A protein surface that mixes oily side chains with charged ones poses an awkward chemical problem. A binder has to cover the nonpolar groups without stripping water from a charge that it cannot compensate. The site considered here, formed by a helix and neighbouring loops of a glutaredoxin from Erysipelothrix, was such a surface, and the binder was a nanobody (VHH). All structures and binding effects described here were predicted by computation, and none is an experimental result.

The target sequence: MTKIMMLTQDNCPKCMALKNYLELGLRNKYAEHIEVVKREDDPERFKSIALEHGIMATPVLIGGGEVLVDTNPSKVNAFFEKII

The starting nanobody: QVQLVESGGGSVQAGGSLRLSCAASGSIDDINMLGWFRQAPGKEREGVAALIRFLEITYYADSVKGRFTVSLDNAKNTVYLQMNSLKPEDTALYYCAAARSIGKGKLRPPSYDYWGQGTQVTVSA

Computed backbone of the complex, before any changes:
């Protein structure tokens, strides 16, 4: 099963917006494909992944050899449809 | 346009401490990597310490590990270099540097886009 990493953190309005879209807008359609990596829960893993991909803000989605940094609904839909 | 202004240099005896400051101004919202470099007379400029702004990950040259600490005050847009247990071989002109991209060579001068004019540190035996 193809897995998508979601890098996220507390006190992040865009992170909350993405979470709400995935859960409420998409009705958890992709929930089983998503591994959440939260900065506060696993800071060393978060930093390692972020450094590897040159990530400088949250949230991001990572998978299928791609990184999505602009996580508006249209781009999120396209990202999952391309990979899943 | 980014301006970097170093301060805090001076003369100190071996074993002493100094704290360097680098005030950043201009179009700095997308600066993601900050570094300290030094150049002694007749030597190449070398990396001392670096910091990735978002991740707060630090890098140090082996020669300064455990003695120097790099830190950032985002509210003041100021990066610091705390230098403890100073040695005569630390004598150099110290430069602050900044980059928009996170380069693979965190302590390599070509990874940095903007440079200050430097502040002198002199450590006597």
């Amino acid at each position: 099963m193809t897995k998508i990493m979601m890098l996220t953190q507390d006190n992040c309005p865009k992170c909350m917006a993405l979470k709400n879209y995935l859960e409420l807008g998409l009705r958890n359609k992709y929930a089983e494909h998503i591994e959440v990596v939260k900065r506060e829960d696993d800071p060393e893993r978060f930093k390692s992944i972020a450094l590897e991909h040159g990530i400088m803000a949250t949230p991001v989605l990572i998978g299928g050899g791609e990184v999505l940094v602009d996580t508006n609904p249209s781009k999120v839909n396209a990202f999952f449809e391309k990979i899943i | 346009q980014v301006q970097l202004v170093e301060s805090g240099g001076g003369s100190v005896q071996a074993g002493g401490s100094l704290r360097l400051s680098c005030a950043a101004s201009g179009s700095i919202d997308d600066i993601n990597m900050l570094g300290w470099f030094r150049q002694a007379p007749g030597k190449e400029r070398e990396g001392v310490a670096a910091l990735i702004r978002f991740l707060e990950i630090t890098y140090y040259a082996d020669s300064v590990k455990g003695r120097f600490t790099v830190s950032l005050d985002n509210a003041k847009n100021t990066v610091y270099l705390q230098m403890n247990s100073l040695k005569p071989e630390d004598t150099a002109l110290y430069y602050c540097a900044a980059a928009r991209s996170i380069g693979k060579g965190k302590l390599r001068p070509p990874s940095y886009d903007y440079w200050g004019q430097g502040t002198q540190v002199t450590v006597s035996a």

Residues are numbered sequentially along each chain, with no antibody numbering scheme. In the starting model, CDR2 supplied most of the interface. Binder F54 lay against target F46, M56 and A57 and made a backbone hydrogen bond to target R39. Binder L55 rested on A50 and L51 of the target helix, and binder I57 on its K47. From CDR1 and CDR3, binder N32 and I102 both reached target M56. Each candidate was made from the best design so far, called the incumbent, and compared with it.

The first candidate, I52→V in CDR2, was predicted to be harmless but no help, and the starting design remained the incumbent. Isoleucine had only grazed target L51, and valine, one carbon smaller, did the same. Nearby, binder L55 picked up target F46, while binder I102 exchanged target M56 for G54. The interface seemed to have shifted with no net gain.

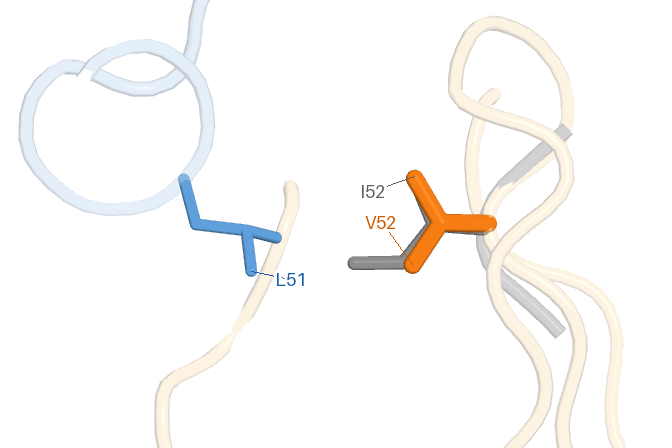
The binder edit I52→V beside target L51, with the old side chain in gray, the new one in orange and target residues in blue, as in all the close-ups. Throughout, dashed lines are the polar contacts of just the one model drawn; only those that persist from model to model count as bonds in the text.

I31→L/I57→L/K106→Q, with an edit in each CDR, was predicted to stabilize the complex and became the incumbent. Binder position 31 had no lasting contact before or after, L57 lay on target K47 as isoleucine had, and Q106 now brushed target L51. The clearer gains were at unedited positions: binder F54 added target I55, binder L55 formed a backbone hydrogen bond to target K47, and binder I102 reached target G54. The loops may have settled more closely onto the site, but no single edit could be credited.

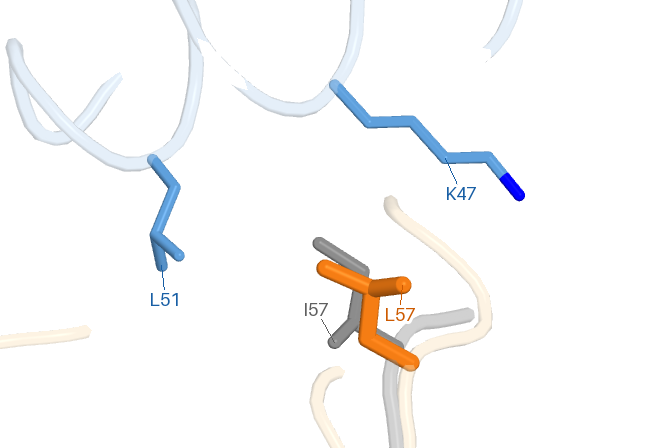
The binder edit I57→L, with target K47 and L51.

For I52→L/L57→P/I102→V, the prediction was severe destabilization, and the candidate was dropped. The model no longer placed the binder with any confidence, so there were no new contacts to examine. In the incumbent, binder I52 had skimmed target L51, binder L57 had covered target K47, and binder I102 had spanned target L51, G54 and M56. Proline restricts the backbone and removes its amide hydrogen, and valine has less reach than isoleucine. Either might have mattered, but the three edits could not be separated.

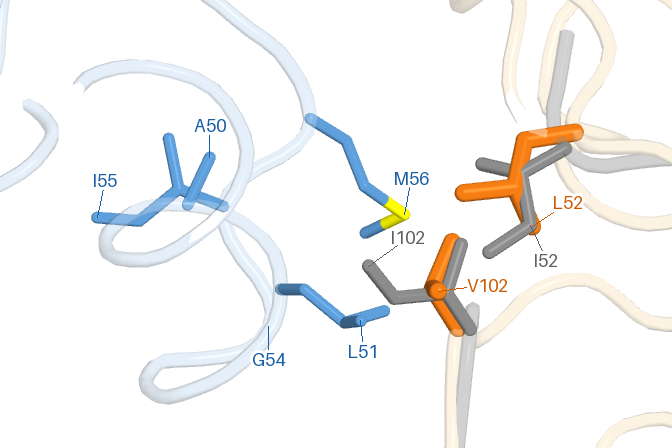
The binder edits I102→V and I52→L, laid onto the earlier design's pose, with target A50, L51, G54, I55 and M56.

F54→T was predicted to be very harmful. The binder's phenylalanine had been in contact with target F46, I55, M56 and A57, besides making the backbone hydrogen bond to target R39. With threonine, no reliable pose emerged. A short, partly polar side chain probably could not cover the nonpolar surface that the ring had occupied.

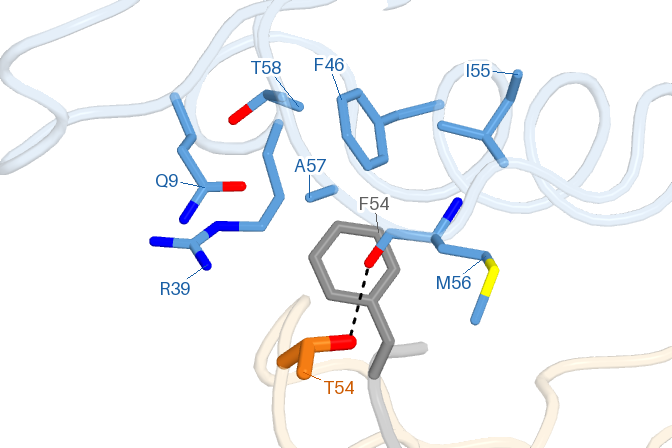
The binder edit F54→T among target Q9, R39, F46, I55, M56, A57 and T58.

The single edit L57→Q was also predicted to destabilize the complex greatly, leaving the binder's position uncertain. Leucine had packed against target K47. A lysine offers two kinds of chemistry, a hydrocarbon stem and a charged tip, and the neutral, polar amide of glutamine may have been a poor match for both.

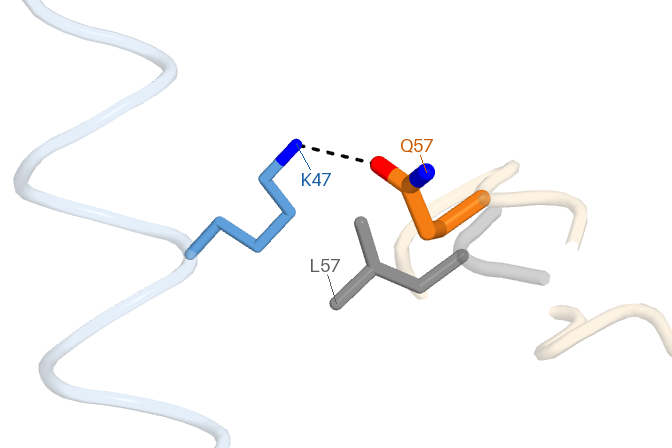
The binder edit L57→Q next to target K47.

In CDR1, N32→L was predicted to do serious harm. Asparagine had rested against target M56, and leucine might seem a natural partner for a methionine, yet the candidate had no dependable binding mode. That contact alone did not explain the result. Asparagine side chains often support a loop through hydrogen bonds, and leucine could not have taken over such a role.

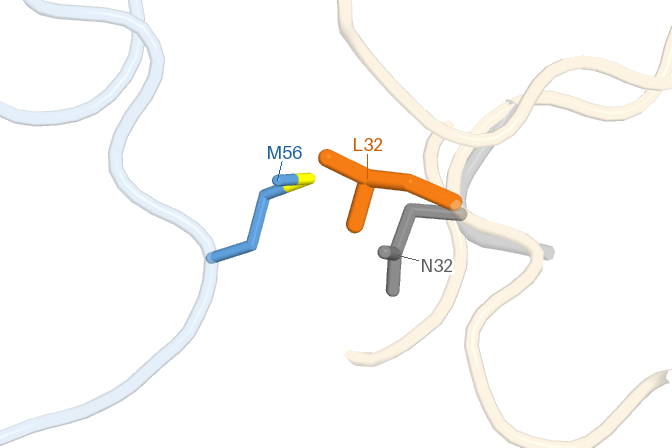
The binder edit N32→L, laid onto the earlier design's pose, with target M56.

L55→F/E56→D/I102→S was predicted to be strongly destabilizing and was set aside. Binder L55 had fitted against target K47, A50 and L51, binder E56 had lightly touched target R39 and K47, and binder I102 had covered nonpolar surface around target L51 and M56. The candidate enlarged the first, shortened the second and made the third small and polar. It yielded no trustworthy pose, and the blame could not be assigned from this comparison.

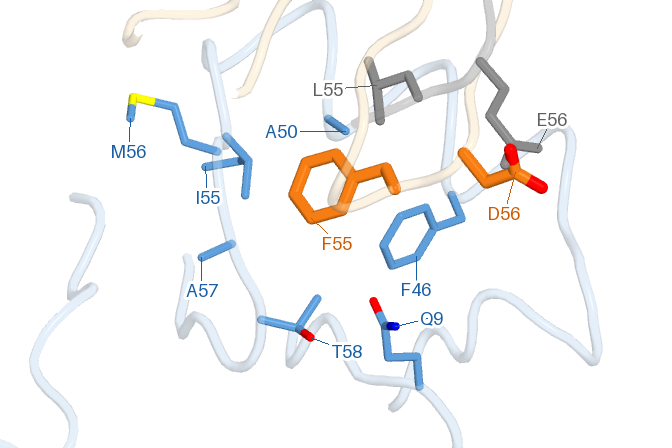
The binder edits L55→F and E56→D, with target Q9, F46, A50, I55, M56, A57 and T58.

With L57→D, predicted stability was essentially unchanged, and the incumbent kept its leucine. Aspartate still packed on target K47 and added a salt bridge to it. The backbone hydrogen bond of binder L55 moved from target K47 to R39, the same leucine gained target F46, and binder K104 reached target E52. A salt bridge must repay the cost of removing water from both charges, which may be why it brought no advantage. Together with the glutamine result, this suggested that the lysine could be met by either hydrocarbon or opposite charge, whereas neutral polarity was insufficient.

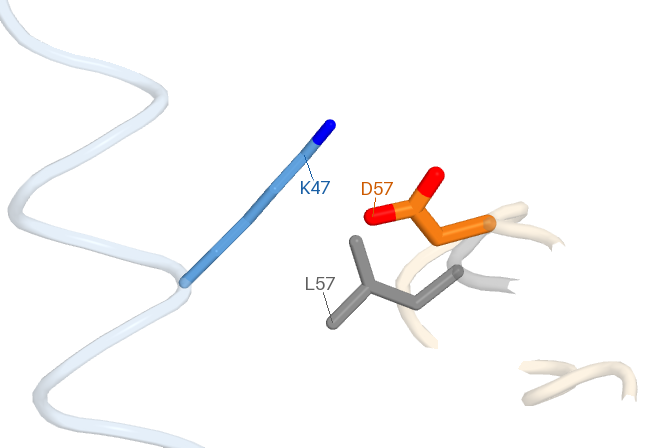
The binder edit L57→D beside target K47.

G103→S, in CDR3, was predicted to be helpful and was carried into a new incumbent. Glycine had made no steady contact, and serine came only into glancing contact with target L51. Its neighbour, binder K104, now packed on that leucine as well. Replacing glycine narrows the conformations open to a backbone, so serine may have helped hold the loop against the helix.

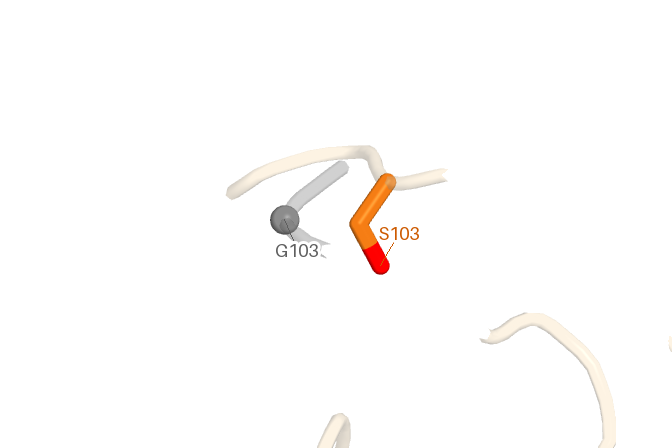
The binder edit G103→S, with no target residue close enough to be drawn.

The CDR2 edit Y59→W was predicted to destabilize the complex and was not kept. Tyrosine had just touched target L51, whereas tryptophan made no persistent contact with the target, and binder K104 lost its packing on L51. The larger ring may have disturbed the arrangement of the loops at this edge of the site.

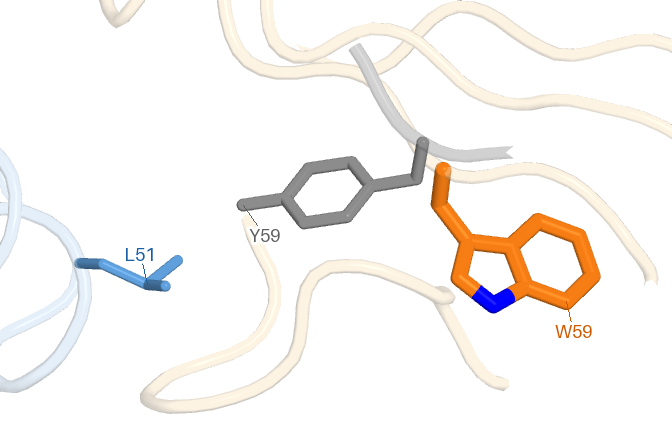
The binder edit Y59→W, with target L51.

G105→K was predicted to stabilize the complex, and this candidate took over as incumbent. Neither glycine nor lysine had a steady contact with the target, and no other contacts changed, so the interface offered no direct explanation. The removal of another flexible glycine from CDR3 was one possible cause, and the added positive charge was another.

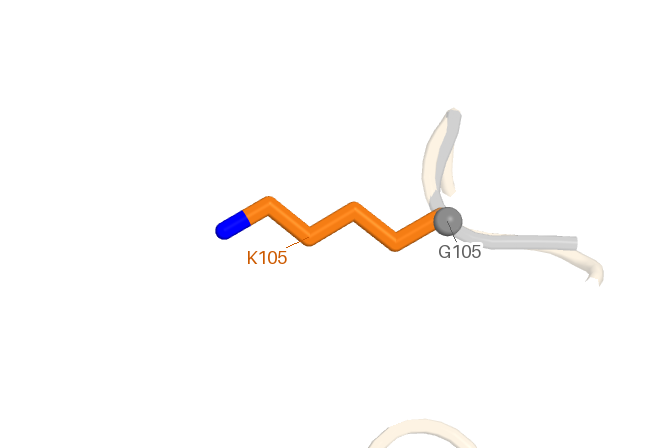
The binder edit G105→K, with no target residue near enough to be shown.

S103→G/K105→G/Q106→K returned CDR3 to its starting sequence and was predicted to be very harmful. At the edited positions, little changed: binder 103 lost its faint touch on target L51, 105 still had no steady contact, and 106 still grazed L51. Binder I102, however, lost its packing on target L51 and G54. This supported the idea that these residues worked indirectly, by positioning the part of the loop that met the target. The incumbent retained S103, K105 and Q106.

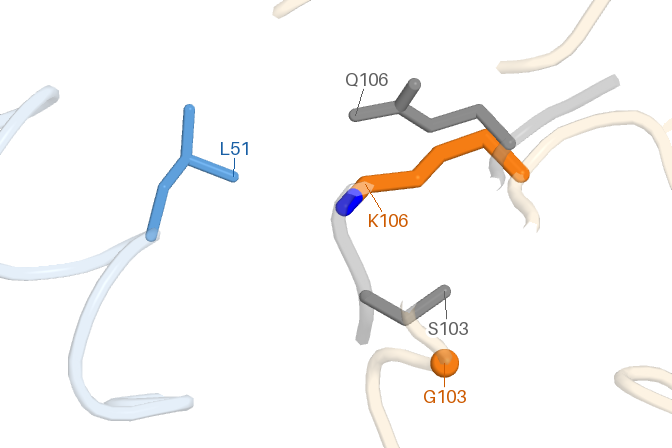
The binder edits Q106→K and S103→G, with target L51.

A large loss of stability was predicted for F54→M/L55→D/Q106→L, which could not be placed confidently on the target. It removed the binder's ring from the patch around target F46 and M56, put a charge where binder L55 had covered target A50 and L51, and altered a CDR3 residue that had only brushed target L51. Burying a carboxylate against nonpolar groups is generally costly, although its share of the damage was unknown.

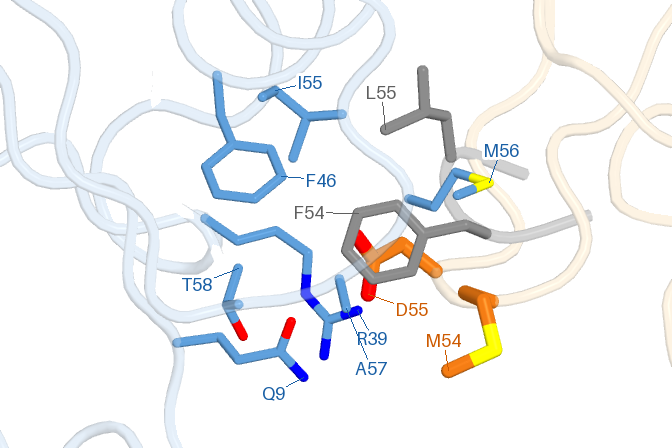
The binder edits F54→M and L55→D among target Q9, R39, F46, I55, M56, A57 and T58.

F54→L, on its own, was predicted to destabilize the complex severely. Leucine preserved the nonpolar character of the position, but the model found no convincing pose to replace the one in which phenylalanine had spanned target F46, I55, M56 and A57. Since threonine had fared similarly, the site appeared to need the size or flat shape of the ring as well as its hydrophobicity.

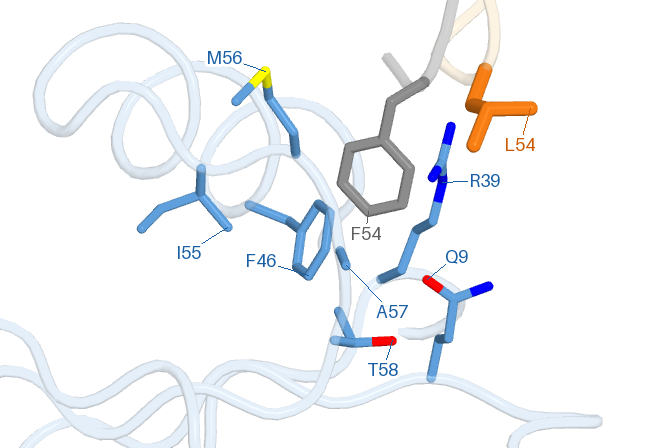
The binder edit F54→L, laid onto the earlier design's pose, with target Q9, R39, F46, I55, M56, A57 and T58.

I52→L was predicted to be helpful and entered the incumbent. Leucine skimmed target L51 just as isoleucine had, so the contacts did not account for the gain. Isoleucine and valine, which had performed alike here, both branch next to the backbone, whereas leucine branches one carbon farther out and may have suited the loop better. The same edit had appeared in the discarded candidate with L57→P and I102→V. Those two now looked the likelier culprits, though CDR3 had also changed in the meantime.

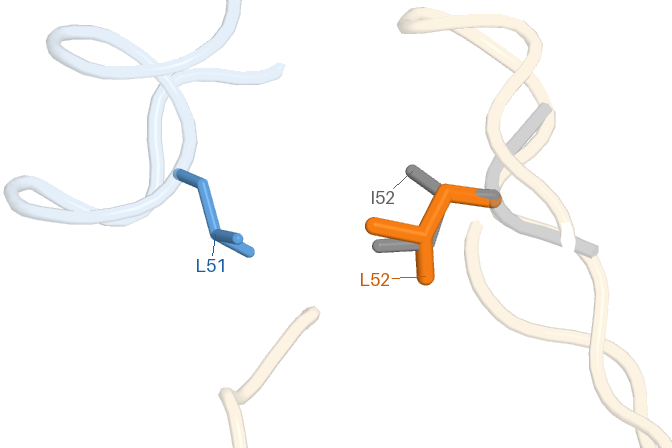
The binder edit I52→L beside target L51.

The prediction for L55→F alone was strong destabilization. Leucine had packed on target K47, A50 and L51 while its backbone hydrogen bonded to K47, and phenylalanine left no well-defined pose. A rigid ring was probably too bulky, or the wrong shape, for this place on the helix. This edit might therefore have been enough to undo the earlier candidate that combined it with E56→D and I102→S.

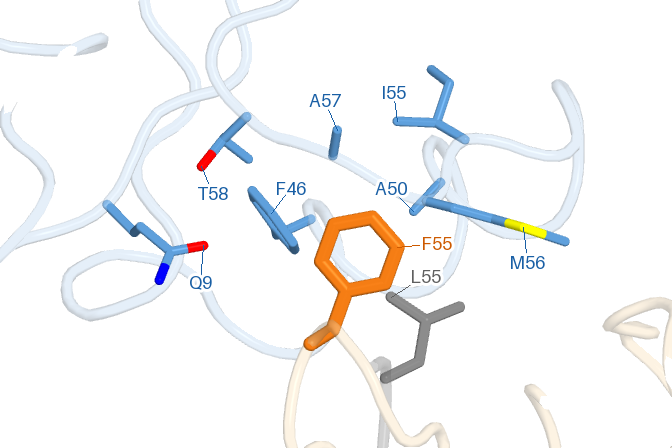
The binder edit L55→F, with target Q9, F46, A50, I55, M56, A57 and T58.

The best design overall carried I31→L/I52→L/I57→L/G103→S/G105→K/Q106 in place of K106. It was predicted to form a far more stable complex than the starting nanobody, although confidence in the modelled interface was only moderate.

The final sequence: QVQLVESGGGSVQAGGSLRLSCAASGSIDDLNMLGWFRQAPGKEREGVAALLRFLELTYYADSVKGRFTVSLDNAKNTVYLQMNSLKPEDTALYYCAAARSISKKQLRPPSYDYWGQGTQVTVSA

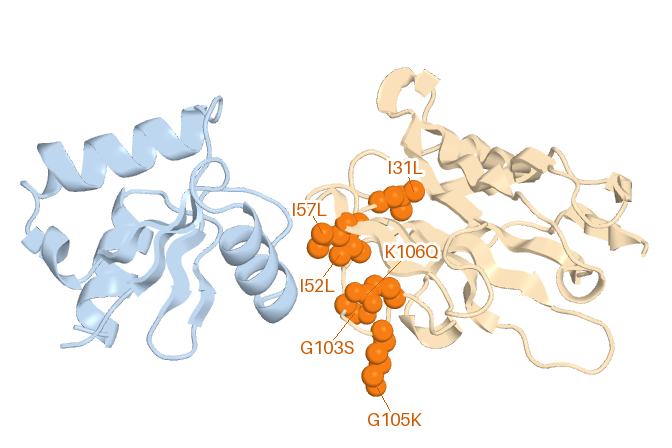
The whole final complex, with the target in pale blue, the binder in pale orange and the side chains that differ from the start as orange spheres.

For this target, the predictions favored a nonpolar centre with closely matched shapes: phenylalanine at binder 54 against target F46, I55, M56 and A57, and leucine at binder 55 against target K47, A50 and L51. The backbones of these two residues hydrogen bonded to target R39 and K47, respectively. Binder N32 was best left beside target M56, and binder I102 covered target L51, G54 and M56, although it was never varied alone. Target K47 accepted leucine or aspartate at binder 57. Around this centre, the final model paired binder E56 with target R39 and binder K104 with target E52 in salt bridges whose individual value was untested.

The predictions also favored leucine at binder 52, serine at 103 and lysine at 105, all of which had little or no direct contact with the target. They argued against smaller, non-aromatic residues at binder 54, phenylalanine at 55, glutamine at 57, leucine at 32, tryptophan at 59, and a return to the more glycine-rich CDR3.